# Designing a nanobody against YoeB

The target is the putative mRNA interferase YoeB: MSQKTKLQNKKAATENAQVSFTTIGWEDFEHWRASDTKIHAEICRLIGECMRTPFEGLGKPEPLKGDLSGYWSRRITKEHRFVYYFSAGMLTVIACRYHY

The starting nanobody is: EVQLVESGGGLVQTGDSLRLSCAASGSKSTITIAAWFRQAPGKQRELVARVFGSKDPYYADFAKVRFTISRDTAKQTVYLQMSSLRPEDTAVYYCAVTPKILEYWGQGTQVTVSS

Predicted complex (target, then binder):
Amino acid sequence: MSQKTKLQNKKAATENAQVSFTTIGWEDFEHWRASDTKIHAEICRLIGECMRTPFEGLGKPEPLKGDLSGYWSRRITKEHRFVYYFSAGMLTVIACRYHY
Amino acid sequence: EVQLVESGGGLVQTGDSLRLSCAASGSKSTITIAAWFRQAPGKQRELVARVFGSKDPYYADFAKVRFTISRDTAKQTVYLQMSSLRPEDTAVYYCAVTPKILEYWGQGTQVTVSS
Repeated sequence: MSQKTKLQNKKAATENAQVSFTTIGWEDFEHWRASDTKIHAEICRLIGECMRTPFEGLGKPEPLKGDLSGYWSRRITKEHRFVYYFSAGMLTVIACRYHY
Repeated sequence: EVQLVESGGGLVQTGDSLRLSCAASGSKSTITIAAWFRQAPGKQRELVARVFGSKDPYYADFAKVRFTISRDTAKQTVYLQMSSLRPEDTAVYYCAVTPKILEYWGQGTQVTVSS
């Protein structure tokens, strides 16, 4: 198996809907699942949107700056932001509670 | 790789104060997200406080008045100042930091508050 084929297999596997959470992101996600099904559902919608179009679409996605450079943000509500990182077909949920 | 060393826990009495420290080493990255969590016996882990970049910190309701999270970026250290401690604050306290997509946790420091 060539090195190019191995790289392509990694890209294909990555493009097959990989979502991960930091522990902080997971604690936020579980908080919403237990406390507010409407906000939890909105976060799930944003996850799906990120997988389809990581830097455009729902929630007014914007790149963060300064110390937060490399992250992106989408609005969940007025008070809460969905902060994420997307690279190589993998979405990482950094935080989804409170405002930065 | 970042290594976290937690300290400052111990046995104290109701009404006492403690300052927990979480020193990050082996990293060239600025701490972007820092948080303290706690877990009491038989309970789920819960957020105590966190700071996101250089913005104002967030506190859980039980911590808003009594606890303060802070950072010393020169020392790469995160603190949790706890005052007016109560028996229900008894827990293992963990720090977590996220300099990028990698997340690092300390091993926890026990805080026990006697009646």

All structures and binding outcomes here are computational predictions, not experimental measurements. Residues are numbered sequentially along each chain, without an antibody numbering scheme.

The site spans a target helix carrying Thr23, Ile24, Glu27 and Asp28, strands carrying Val83, Tyr85 and Ala95, and loops around Leu68 and Tyr98. Initially, binder Arg45 and Arg50 form salt bridges with target Glu27 and Asp28, respectively. Binder Glu103 hydrogen-bonds to the start of the helix, while Phe52 rests against target Leu68, Val83, Ala95 and Tyr100.

Each set of replacements is made in the working design, the best so far, and compared with it.

## 1. R50N and Y58L

Our calculations indicate that R50N with Y58L, both in CDR2, disfavors complex formation. Binder Arg50 originally pairs with target Asp28 and, like binder Tyr58, touches target Tyr98. Asparagine cannot keep the salt bridge, but the variant has no reliable modelled pose, so the cause is uncertain.

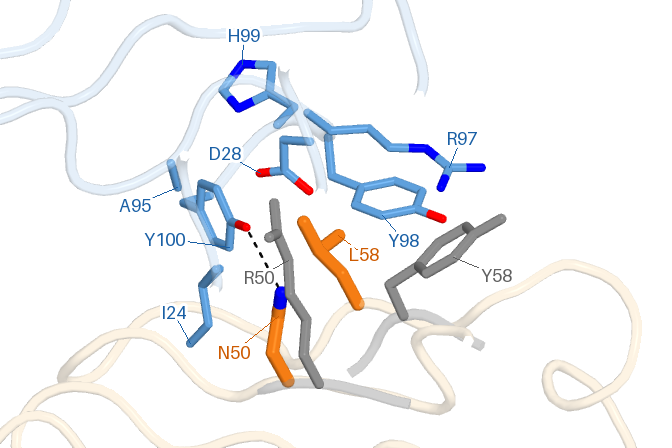
R50N and Y58L near target Asp28 and Tyr98, with old side chains gray, new ones orange and target residues blue. Only one of the repeated predictions is pictured each time, with dashes for its possible hydrogen bonds; some don't hold up in repeat predictions, and the text doesn't count them.

## 2. F52L and G53L

The predicted consequence of F52L and G53L in CDR2 is weakened binding. Leucine replaces both the ring lying against target Leu68 and Val83 and a glycine grazing Leu68. Lost ring contact or crowding could matter, though no dependable pose shows which.

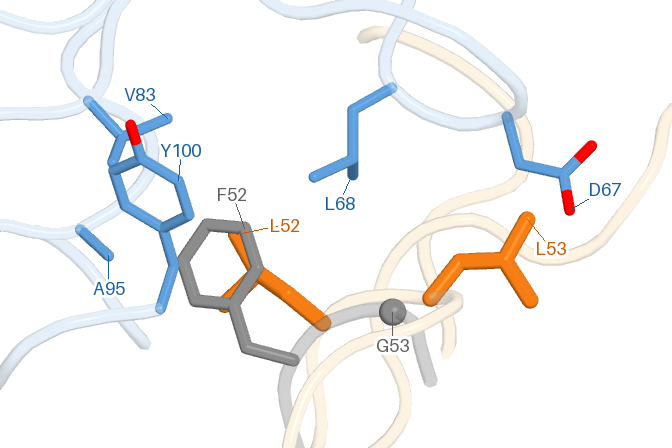
F52L and G53L beside target Leu68, Val83 and Tyr100.

## 3. F52A, S54F and Y58D

With F52A, S54F and Y58D in CDR2, computed affinity decreases. Two rings that contact the target disappear, and another is added where serine brushed target Asp67. Lost packing is plausible, but the variant's placement is unresolved.

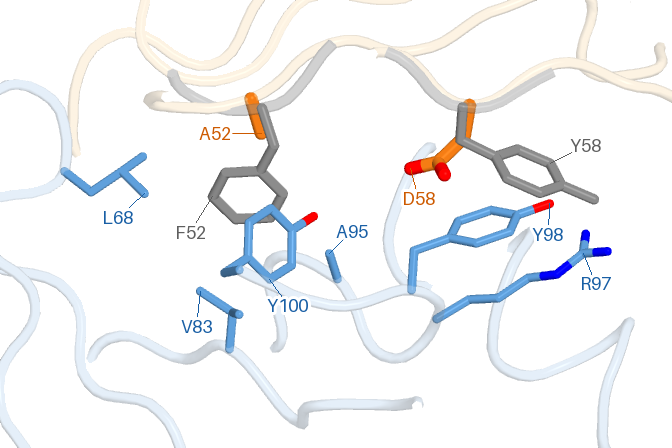
F52A and Y58D near target Val83, Tyr98 and Tyr100.

## 4. T32M, I33T and R50Y

The variant combining T32M and I33T in CDR1 with R50Y is predicted to bind more weakly. The original residues meet target Leu68, Ile24 and Asp28, respectively. Tyrosine lacks the charge that complements Asp28, although the new contacts cannot be established.

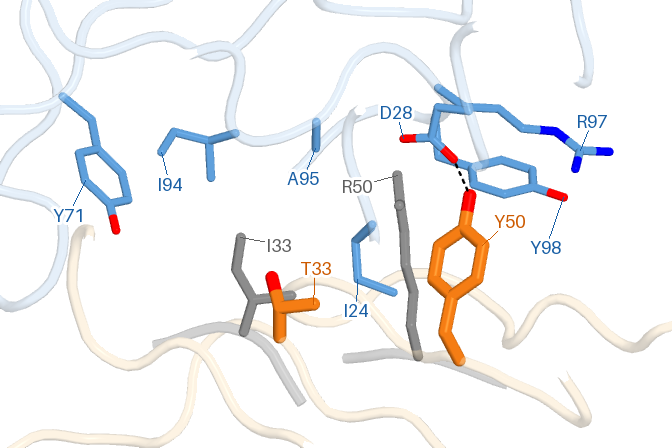
R50Y and I33T near target Ile24 and Asp28.

## 5. A35N, R50N and Y58E

When A35N, R50N and Y58E are introduced, modelled binding declines. Polar asparagine replaces the CDR1 alanine touching target Ile24, while CDR2 loses a positive charge and gains a negative one. This may suit target Asp28 poorly, but no trustworthy pose emerges.

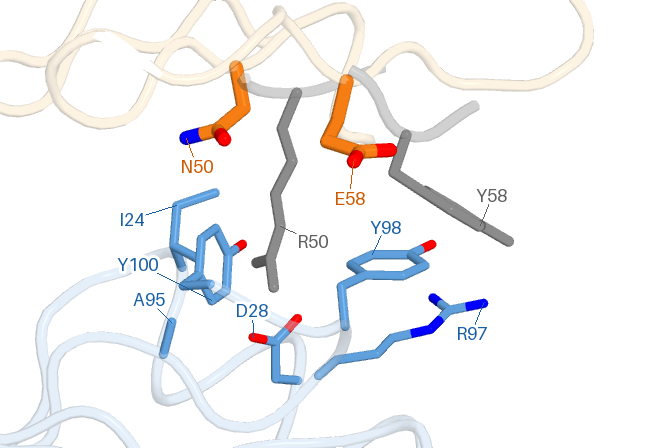
R50N and Y58E near target Asp28 and Tyr98.

## 6. T98G and E103N

Calculations indicate that T98G with E103N, in CDR3, disfavors association. Binder Thr98 makes only glancing contact, whereas Glu103 hydrogen-bonds to the backbone of target Thr23 and Ile24. A carboxylate suits the exposed amides at a helix's start, and asparagine may substitute poorly; the complex is too uncertain to confirm this.

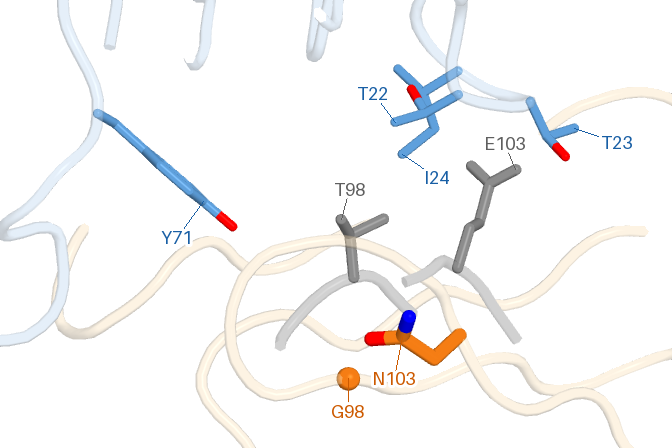
E103N and T98G beside target Thr22, Thr23 and Ile24.

## 7. T30I, I33V and G53R

The expected consequence of T30I, I33V and G53R is weakened binding. Binder Ile33 packs against target Ile24, while Thr30 and Gly53 skim target Asp67 and Leu68. Without a credible new pose, the decline goes unexplained, and the starting sequence remains the working design.

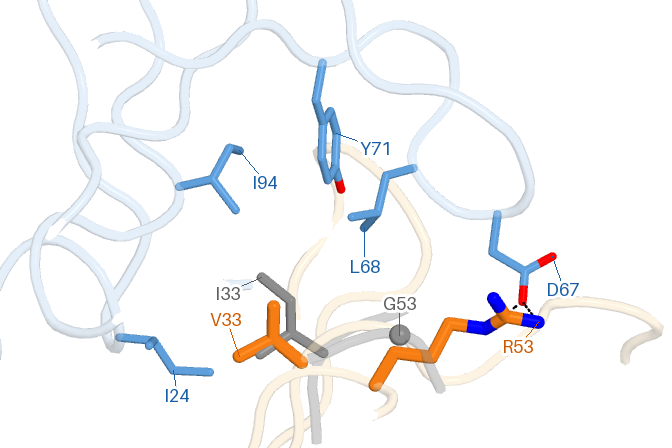
I33V and G53R near target Ile24 and Leu68.

## 8. K55G and P99Q

With K55G in CDR2 and P99Q in CDR3, predicted affinity increases greatly, and both are carried forward. Binder Lys55 had touched target Tyr100, and Pro99 had grazed target Tyr71; neither replacement makes lasting contact. Instead, binder Lys100 gains packing against target Tyr85 while losing a hydrogen bond to the target's Ser69 backbone, and binder Ile101 reaches target Thr92. Altered backbone freedom may let the loops settle better, though neither replacement can be credited alone.

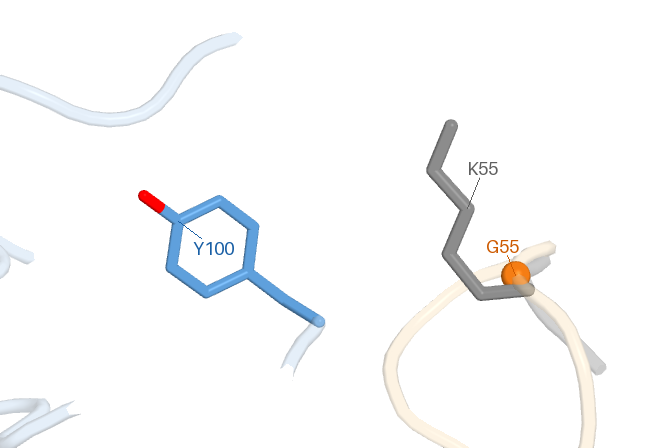
K55G beside target Tyr100.

## 9. G53W and Y58D

The G53W, Y58D variant is predicted to bind more weakly than the new working design. Tryptophan adds packing against target Leu68, Val83 and Tyr100. Aspartate hydrogen-bonds to target Tyr98 but loses tyrosine's contacts with target His99. Binder Arg45 also loses its salt bridge, and binder Lys100 leaves target Tyr85, suggesting that these losses outweigh the added contact.

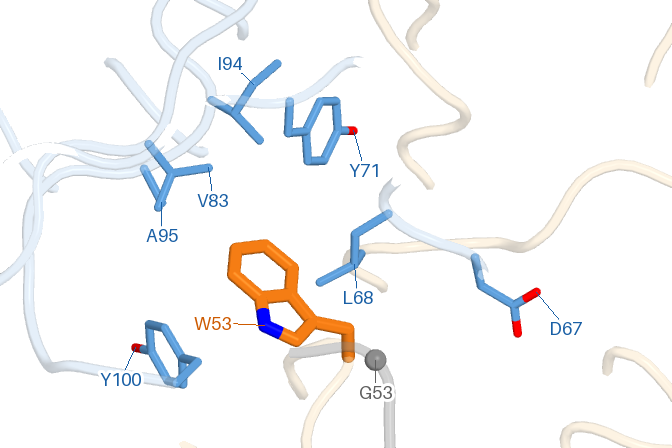
G53W near target Leu68, Val83 and Tyr100.

## 10. I33L and I101V

When I33L and I101V are introduced, computed binding holds steady. Leucine still touches target Ile24, and valine, in CDR3, still meets target Tyr85 and Thr92. Both patches apparently accept a similar aliphatic side chain. Neither replacement is retained.

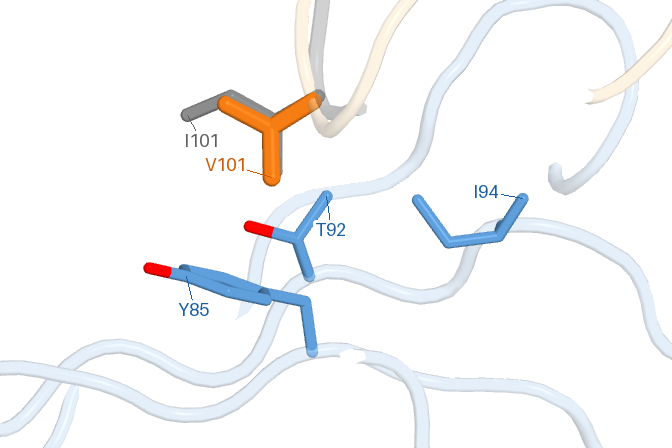
I101V against target Tyr85 and Thr92.

## 11. I33V and Y58R

Our calculations find I33V with Y58R roughly neutral toward complex formation. Valine preserves contact with target Ile24. Arginine gives up packing against target His99 but keeps the hydrogen bond to its backbone and the packing against target Tyr98. Its length and hydrogen-bond donors may let it stand in for tyrosine. The working design is unchanged.

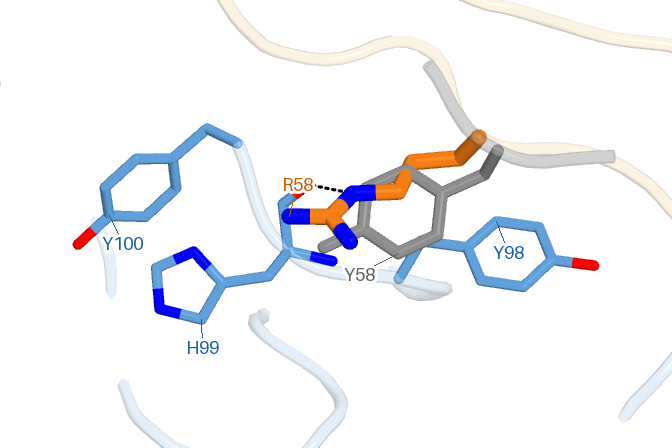
Y58R beside target Tyr98 and His99.

## 12. T30Y and Y59W

The modelled consequence of T30Y and Y59W is weakened binding. In CDR1, tyrosine adds a hydrogen bond to threonine's contact with target Asp67. In CDR2, tryptophan only skims target Tyr98, as its predecessor did. These contacts do not explain the decline.

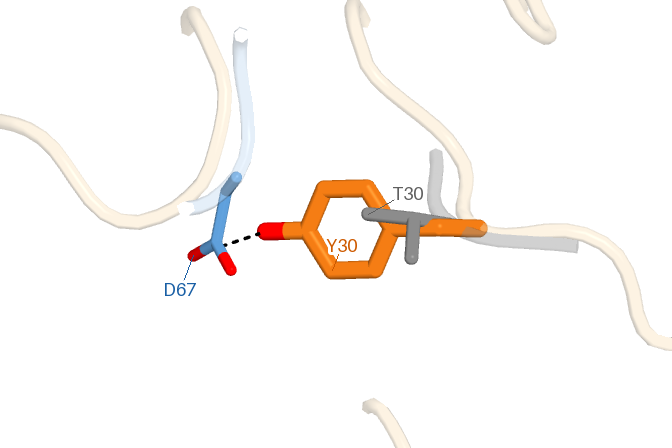
T30Y beside target Asp67.

## 13. T32I, F52N and G53S

With T32I, F52N and G53S, predicted affinity decreases. Isoleucine keeps threonine's packing but lacks its hydroxyl and loses the hydrogen bond to target Tyr71. Asn52 and Ser53 hydrogen-bond to the target's His99 backbone and Tyr100, respectively, but position 52 leaves target Val83 and Ala95. The new polar contacts probably compensate poorly for lost nonpolar packing.

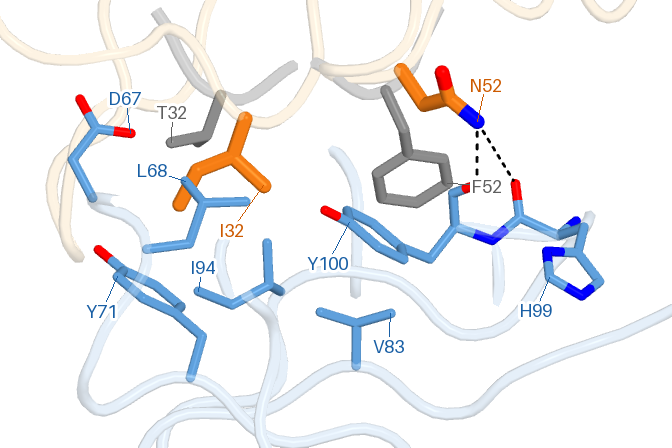
F52N and T32I near target Tyr71, Val83 and Tyr100.

## 14. T32L, Y59K and I101R

The T32L, Y59K, I101R variant is expected to bind more weakly. Leucine reaches target Ile94 but forfeits the hydrogen bond to target Tyr71, and Lys59 makes no stable contact. Arginine preserves isoleucine's packing, while neighboring Lys100 loses target Tyr85. Together with design 13, this suggests a role for the Thr32 hydroxyl.

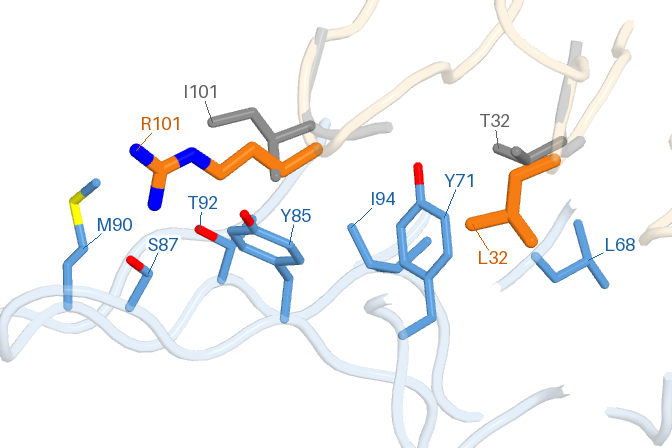
I101R and T32L near target Tyr71, Tyr85 and Ile94.

## 15. P57I and I101P

When P57I and I101P are introduced, calculated binding declines. Binder position 57 has no persistent target contact either way. Pro101 keeps target Tyr85 but loses Thr92, and binder Lys100 also leaves Tyr85. Proline's constrained ring may fit this part of CDR3 poorly.

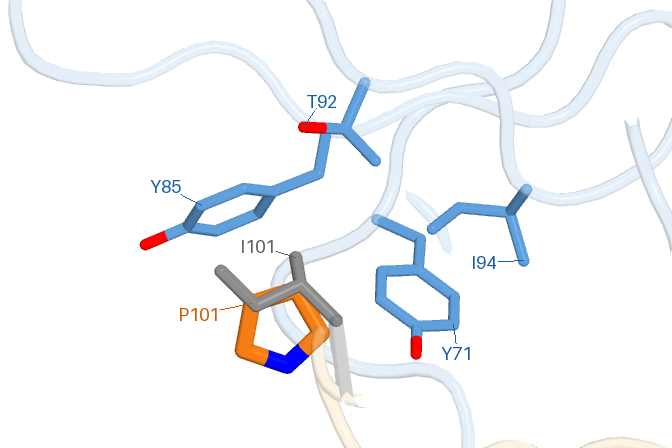
I101P near target Tyr85 and Thr92.

## 16. K28I, T30S and F52M

Calculations indicate that K28I, T30S and F52M together favor complex formation, and all three are kept. Binder position 28 still makes no sustained contact, and Ser30 touches target Asp67 more lightly than threonine did. Methionine retains target Val83 and Tyr100, exchanging Ala95 and His99 for Leu68. Its flexible, nonpolar chain may fit this patch well, although its contribution is not isolated.

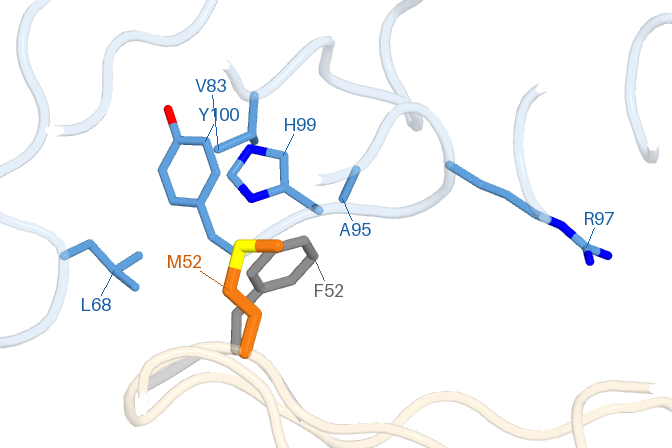
F52M among target Leu68, Val83 and Tyr100.

## 17. M52N, K100R and E103D

The predicted consequence of M52N, K100R and E103D is greatly weakened binding. Asparagine hydrogen-bonds to the target's Tyr100 backbone but abandons Leu68 and Val83. Arginine gains hydrogen bonds to the target backbone at Asp67 and Ser69 while losing Tyr85. Aspartate, shorter than glutamate, still bonds to target Thr23 but no longer to the Ile24 backbone. Any of these losses could contribute.

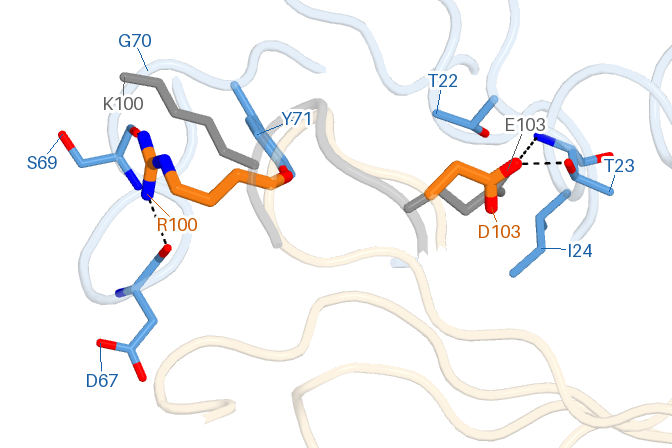
E103D and K100R near target Thr23, Ile24 and Tyr71.

## The resulting nanobody

Design 16 is the best overall, carrying K28I, T30S, F52M, K55G and P99Q: EVQLVESGGGLVQTGDSLRLSCAASGSISSITIAAWFRQAPGKQRELVARVMGSGDPYYADFAKVRFTISRDTAKQTVYLQMSSLRPEDTAVYYCAVTQKILEYWGQGTQVTVSS

It is predicted to bind far better than the starting nanobody, with moderate confidence in the modelled interface.

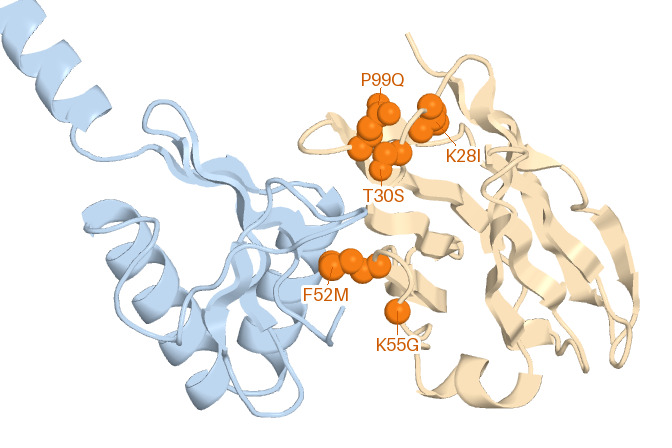
The final complex, with the target pale blue, the binder pale orange and side chains differing from the start shown as orange spheres.

## What the predictions favor

Because replacements were tested in groups, preferences at single positions are inferences. Along the target helix, the predictions favor binder Arg45 and Arg50 opposite Glu27 and Asp28, binder Glu103 reaching the backbone of Thr23 and Ile24, and isoleucine, leucine or valine at binder position 33 against Ile24.

Elsewhere, they favor methionine or phenylalanine at binder position 52 against target Val83 and Tyr100, the binder's Thr32 hydroxyl beside target Tyr71, and tyrosine or arginine at binder position 58 against target Tyr98. Binder Lys100 and an isoleucine or valine at 101 cover target Tyr85 and Thr92, in designs that also carry Gly55 and Gln99.

The predictions discourage removing Arg50, shortening Glu103, and placing asparagine at binder position 52, bulk at 53, an acid at 58 or proline at 101. Above all, they discourage trading established nonpolar packing for extra hydrogen bonds.